# Nanobody design against a carboxymuconolactone decarboxylase-like protein

The target is the carboxymuconolactone decarboxylase-like domain-containing protein of *Limosilactobacillus fermentum*.

Target sequence: MRDRSFLTVTALITKGAFEQLPYHMQTAKANGITKEEIAEMITQLAFYVGWPNAWSAFNIAKEVWGD

Starting nanobody, numbered sequentially: QVQLVESGGALVQPGGSLRLSCAASGFTFPIISVRWYRQAPGKEREWVAGMNIFMDVISYEDSVKGRFTISRDDARNTVYLQMNSLKPEDTAVYYCNVISGGEYWGQGTQVTVSS

Predicted starting complex, target first:
Amino acid sequence: MRDRSFLTVTALITKGAFEQLPYHMQTAKANGITKEEIAEMITQLAFYVGWPNAWSAFNIAKEVWGD
Amino acid sequence: QVQLVESGGALVQPGGSLRLSCAASGFTFPIISVRWYRQAPGKEREWVAGMNIFMDVISYEDSVKGRFTISRDDARNTVYLQMNSLKPEDTAVYYCNVISGGEYWGQGTQVTVSS
Repeated sequence: MRDRSFLTVTALITKGAFEQLPYHMQTAKANGITKEEIAEMITQLAFYVGWPNAWSAFNIAKEVWGD
Repeated sequence: QVQLVESGGALVQPGGSLRLSCAASGFTFPIISVRWYRQAPGKEREWVAGMNIFMDVISYEDSVKGRFTISRDDARNTVYLQMNSLKPEDTAVYYCNVISGGEYWGQGTQVTVSS
């Protein structure tokens, strides 16, 4: 389930589907993806998906993992 | 114009301590991540420690855990690497690396650990 969560979150960030992203990030966290793992994933994606999309993804991830 | 300036490198004896600074200026995008790398003579540059400022995540390479501490001063836009219990194996040029709308490198500061 972790691998599916990484793929799903990556796809949503890439296409800019930010309405759906919080739900799938919550699922990723429940499947054991850590704050460190999601932070590094988004950082690496930024070079490919563009910084505005990466920034939006960081803000959502911060709310999901940062409480 | 983006600038990264490392400072604090010195010659120290084994067991000693140093604090490295990385002063960042000229960035037009939020700084996402600050990292420290080092390169010993004849070796490839290796990651030492990192801070994801956006997510408040800190991580360390295994050989420096418990000895090195990364921290930051938001008011000065400066990141520090406190290095304790230094060993000859820590001898290297230390580089600051910043992720902010791109990837940026400083020029490096020399740390030498020797009797």

All structures and binding effects described here are computed, not measured.

## 1. G101H

G101H, in CDR3, comes out level with the starting design in the prediction, so the start remains the parent. Glycine only grazes target W51, whereas histidine rests against it, but the added contact brings no clear gain.

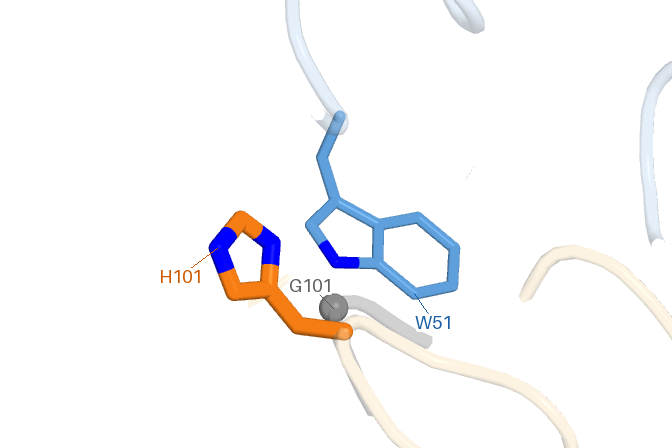
G101H beside target W51, with the old residue in gray, the new one in orange and the target in blue. Throughout, dashed lines are the polar contacts of just the one model drawn; the text counts only contacts that most of the models share.

## 2. M55Q

The CDR2 change M55Q falls behind the parent in the prediction. Methionine lies against target K35, A39, F58, A61 and K62, and its backbone hydrogen-bonds to K35. The variant has no reliable modelled position, but glutamine's polar amide probably suits this largely nonpolar pocket less well.

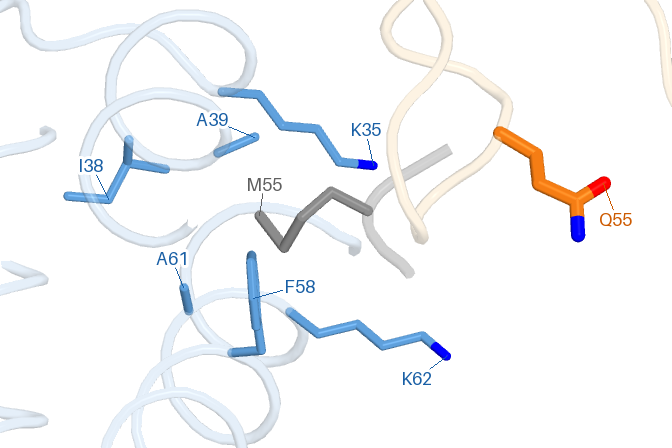
M55Q overlaid on the parent's pose, among target K35, I38, A39, F58, A61 and K62.

## 3. I99A

With I99A in CDR3, the variant comes out behind. Isoleucine contacts target T43, F47 and W51, while the alanine variant cannot be placed with confidence. A lone methyl group is probably too short to cover the two aromatic rings.

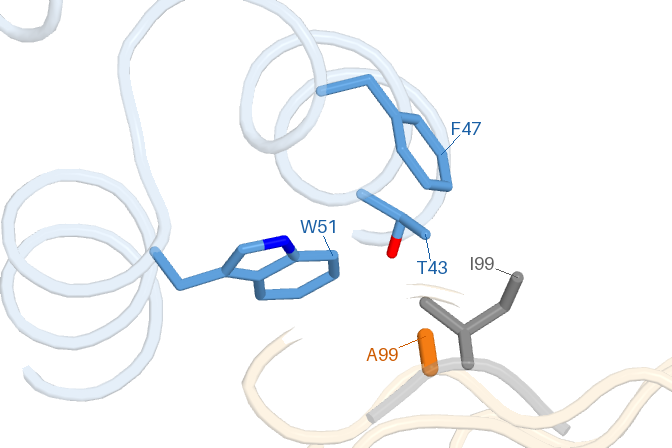
I99A with target T43, F47 and W51.

## 4. M55F

M55F trails the parent in the prediction, and its binding geometry is uncertain. Phenylalanine is nonpolar too, so hydrophobicity alone seems insufficient. Methionine's flexible chain may fit between target A39, F58 and A61 in a way that a rigid ring cannot.

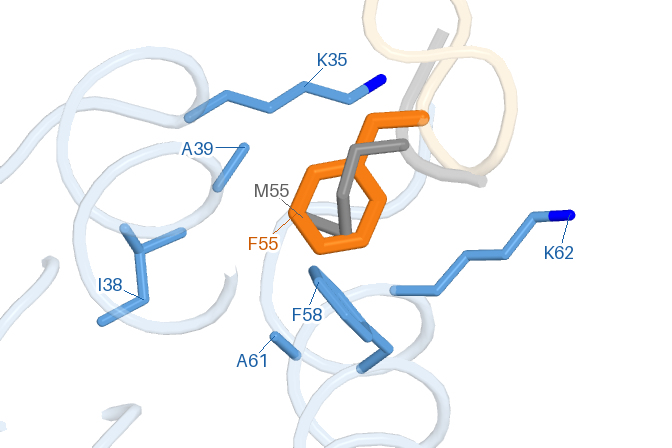
M55F among target K35, I38, A39, F58, A61 and K62.

## 5. F54W

The prediction puts F54W, in CDR2, about even with the parent, which is retained. Both rings contact target W55 and F58. The variant gives up contact with target N59 and adds a backbone hydrogen bond to K62, with no apparent net benefit from the larger ring.

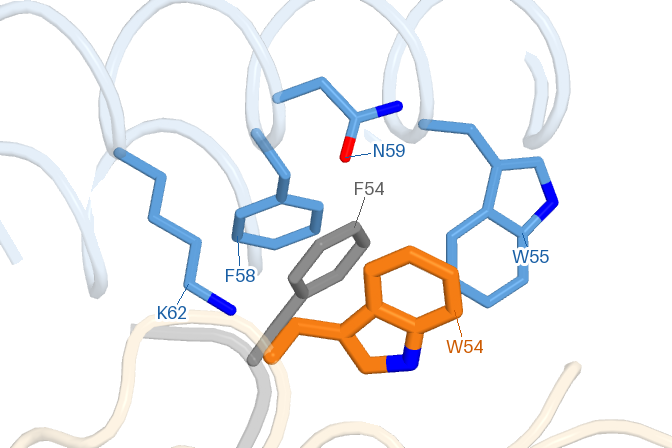
F54W with target W55, F58, N59 and K62.

## 6. R35G, N52D and F54V

Combining R35G in CDR1 with N52D and F54V in CDR2 leaves the variant far behind in the prediction. In the parent, R35 forms a salt bridge with target E40, N52 touches target A39 and hydrogen-bonds to T43, and F54 meets target W55, F58 and N59.

No dependable pose emerges for the variant. Removing a positive charge and adding a negative one near target E40 could be unfavorable, but this variant cannot separate the three changes.

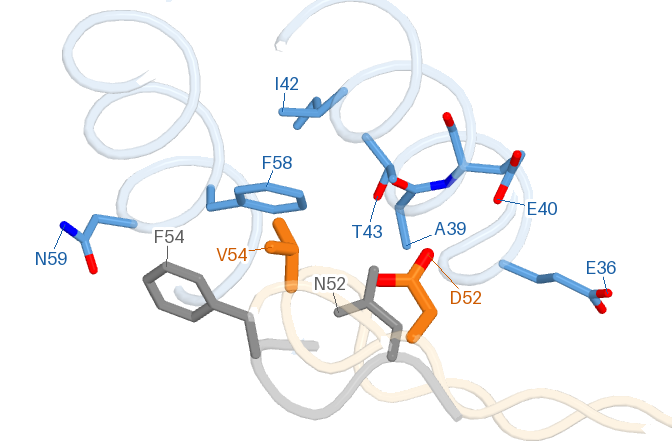
F54V and N52D overlaid on the parent's pose, with target residues including A39, E40, T43 and F58.

## 7. P30F, N52L and E103H

P30F, N52L and E103H, one in each CDR, together come out behind. The parent's P30 sits against target W55 and its E103 against target F47, while the variant's contacts are unresolved. Leucine cannot reproduce the hydrogen bonding of the N52 amide near target T43, although either other change could also be responsible.

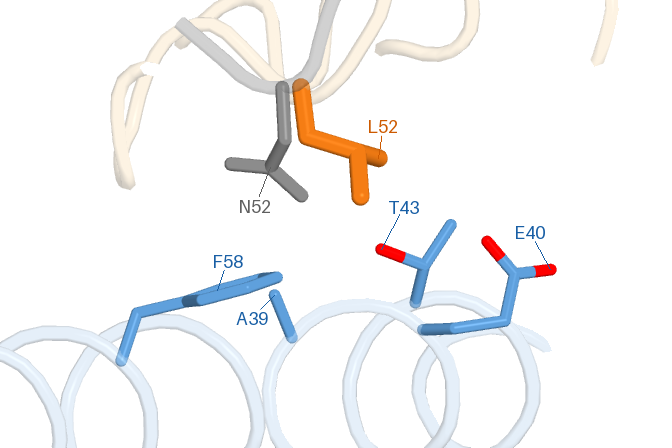
N52L with target A39, E40, T43 and F58.

## 8. M55T

M55T lands far behind the parent in the prediction, with no trustworthy placement on the target. Short, branched and polar, threonine probably leaves much of the pocket around target F58 and A61 empty. Together with glutamine and phenylalanine, it suggests that this site needs length, flexibility and nonpolar character at once.

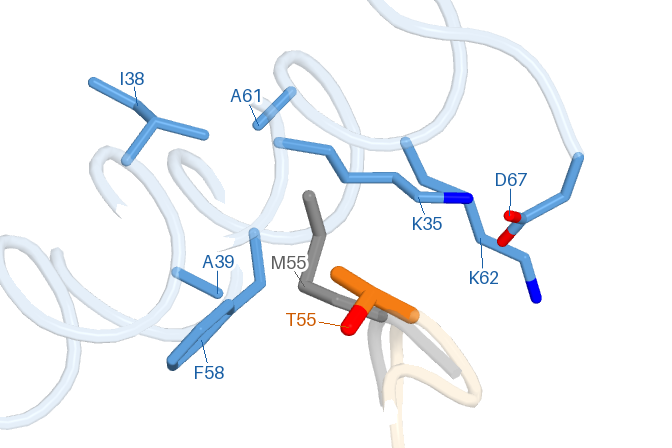
M55T with target residues including K35, A39, F58, A61 and K62.

## 9. F54V

On its own, F54V comes out far ahead in the prediction and becomes the parent. Valine keeps the contacts with target W55 and F58 and exchanges N59 for K62. A compact side chain may let CDR2 settle against this helix more easily than phenylalanine or tryptophan does, though the contacts hardly explain so large a gain. The setback in variant 6 now points toward R35G, N52D or an effect of the combination.

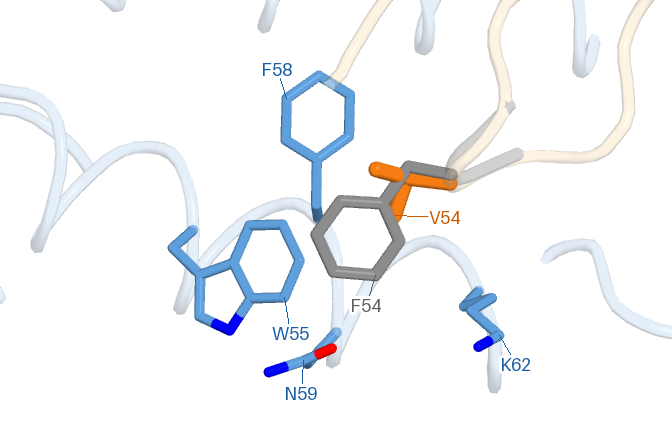
F54V with target W55, F58, N59 and K62.

## 10. R35H

R35H finishes behind the new parent and is dropped. In this parent, arginine only brushes target E40, T43 and Q44, and histidine makes no consistent contact at all. Arginine's reach and positive charge may help near E40 even without a close salt bridge.

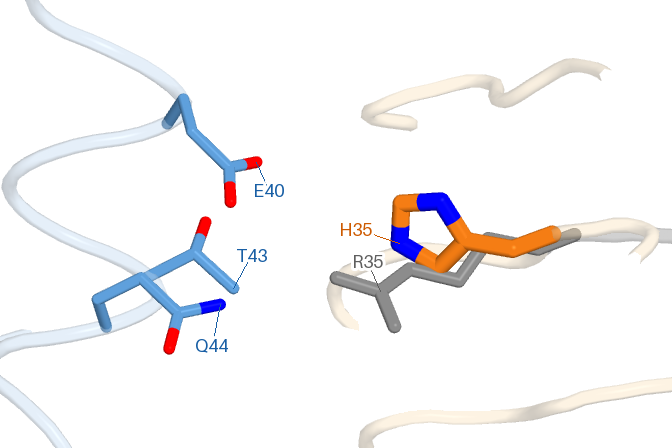
R35H with target E40, T43 and Q44.

## 11. G101R

G101R moves ahead in the prediction and is carried forward. Arginine lies against target W51, which glycine scarcely reaches. Elsewhere, binder S59 gains contact with target E36, and binder F29 loses target W51 and W55.

A long cationic side chain can pair well with a tryptophan ring. Histidine also reaches W51 without a gain, so charge or length may matter, but the two changes have different parents.

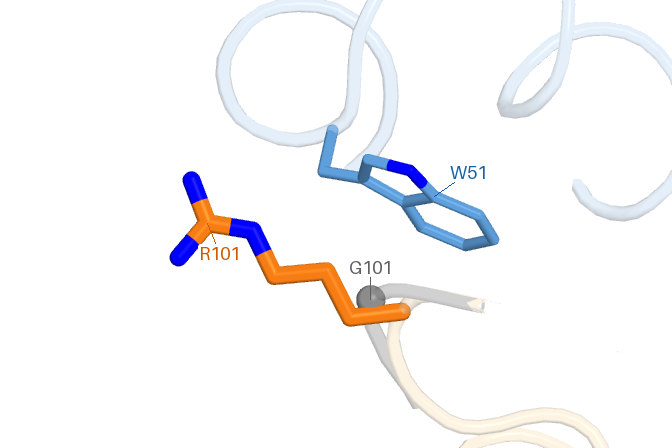
G101R beside target W51.

## 12. G102R

The CDR3 change G102R ties with the parent in the prediction and is not kept. Glycine skims target F47 and W51, and arginine skims only F47. Binder F29 regains target W51, while binder I99 and R101 lose it and binder E103 loses target F47. The contacts shift without an evident advantage.

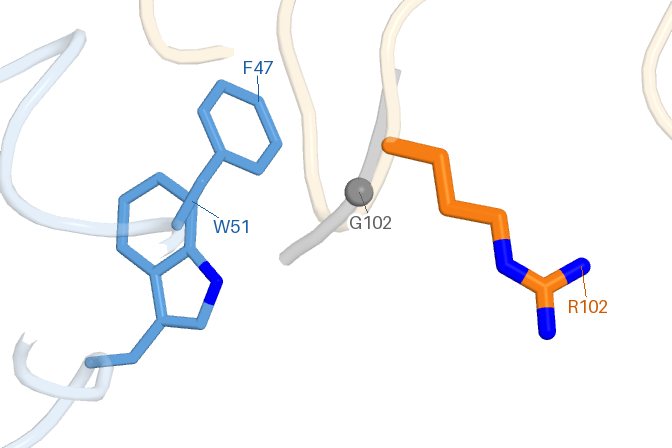
G102R with target F47 and W51.

## 13. P30A, I99S and G102S

The prediction places the combination of P30A, I99S and G102S behind the parent. Binder A30 still meets target W55, but S99 and S102 both lose target W51. S99 retains only faint contact with target T43 and F47, and S102 with F47. Binder F29 gains target W51 as binder R101 loses it.

Losing isoleucine's nonpolar bulk is a plausible cause, consistent with I99A, though it is not isolated here.

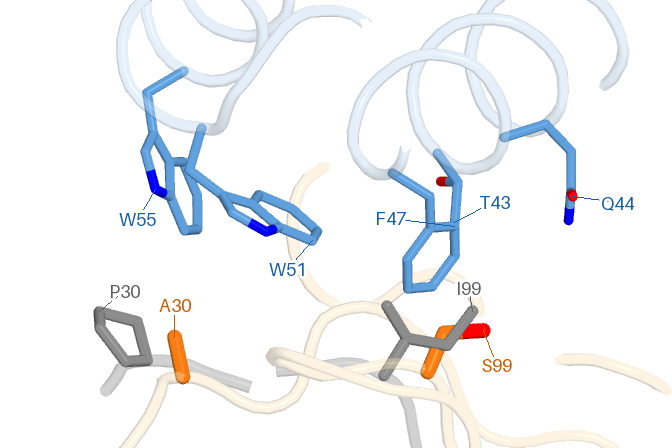
I99S and P30A with target T43, Q44, F47, W51 and W55.

## 14. G102L

G102L makes little predicted difference, and the parent stands. Leucine has only a glancing contact with target F47 and none with W51, and the surrounding contacts shift just as with G102R. Since charged and nonpolar side chains act alike, the shift may reflect the loss of glycine's backbone freedom.

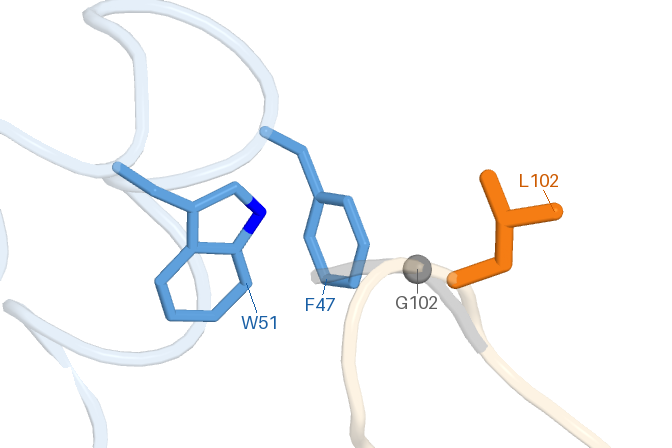
G102L with target F47 and W51.

## 15. I32V, S59V and G102R

I32V in CDR1, S59V in CDR2 and G102R in CDR3 come out ahead together in the prediction, and all three pass into the parent. V32 keeps isoleucine's contacts with target W51, W55 and F58, V59 stays against target E36, and R102 just reaches target F47. Binder R101 now makes a backbone hydrogen bond to target W51 instead of resting against it, and binder E103 loses target F47.

G102R alone is neutral, which suggests that the gain involves one or both valines, or the combination. A closer fit of these compact side chains is possible, but neither can be credited individually.

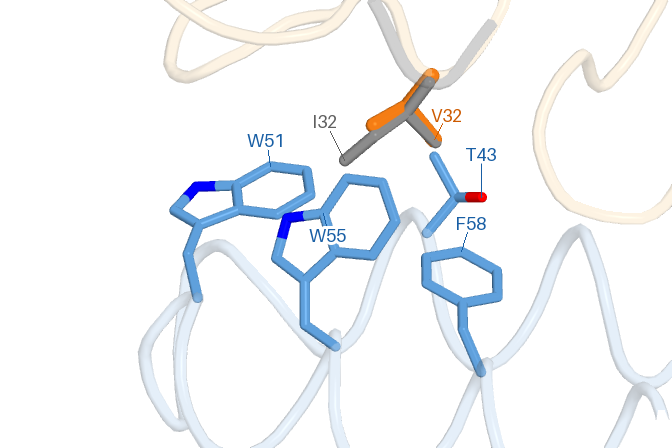
I32V with target T43, W51, W55 and F58.

## 16. S100M

S100M, in CDR3, drops behind in the prediction and is set aside. Both serine and methionine make only marginal contact with target W51. Binder R101 settles back against that ring, while binder V32 loses target W55. The extra bulk may disturb neighboring loops without adding a useful contact of its own.

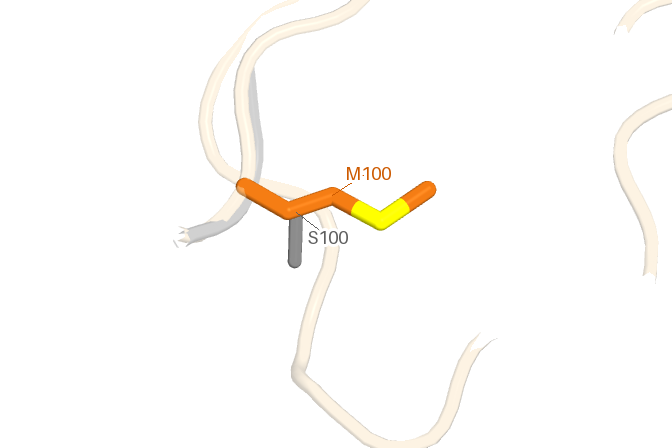
S100M, with no target residue close enough to be drawn.

## 17. V57T

With V57T in CDR2, the prediction is about level, so the parent keeps valine. Both residues contact target K35 and E36. Their similar shapes and these charged neighbors may explain why a hydroxyl is tolerated.

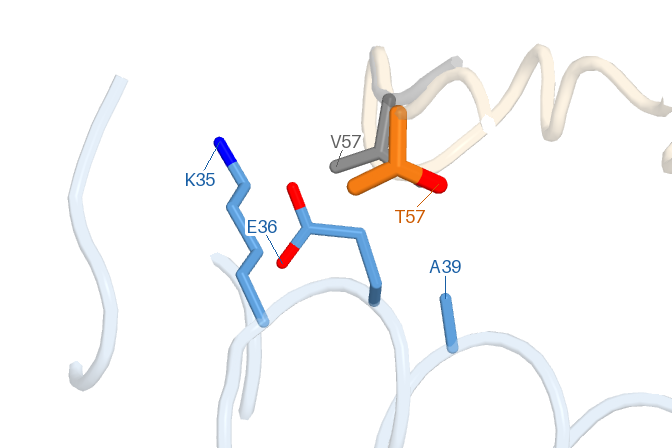
V57T with target K35, E36 and A39.

## The final design and what the predictions favor

The best design is variant 15, which carries I32V, F54V, S59V, G101R and G102R. It comes out far ahead of the start in the prediction, with a confidently modelled interface.

Final sequence: QVQLVESGGALVQPGGSLRLSCAASGFTFPIVSVRWYRQAPGKEREWVAGMNIVMDVIVYEDSVKGRFTISRDDARNTVYLQMNSLKPEDTAVYYCNVISRREYWGQGTQVTVSS

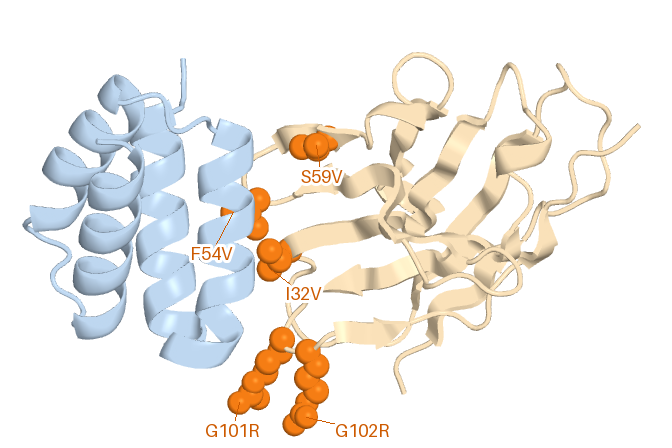
The final complex, with the target in pale blue, the binder in pale orange and the side chains that differ from the start as orange spheres.

The predictions favor nonpolar side chains of moderate size over the aromatic residues of the target's helices. Binder P30, V32 and V54 together cover target W51, W55 and F58, and binder I99 spans target T43, F47 and W51. At binder position 54, valine is preferred to an aromatic ring. Position 55 favors a long, flexible methionine in the pocket formed by target K35, A39, F58, A61 and K62.

Around this core, the favored design keeps R35 for a salt bridge with target E40 and N52 for a hydrogen bond to target T43, although N52 is never changed alone. It also places R101 beside target W51 and V59 against target E36. Binder position 57 accepts valine or threonine, and position 102 tolerates arginine or leucine.

The predictions argue against polar or rigid replacements for binder M55, small residues at position 99, a bulky methionine at position 100 and the loss of arginine at position 35.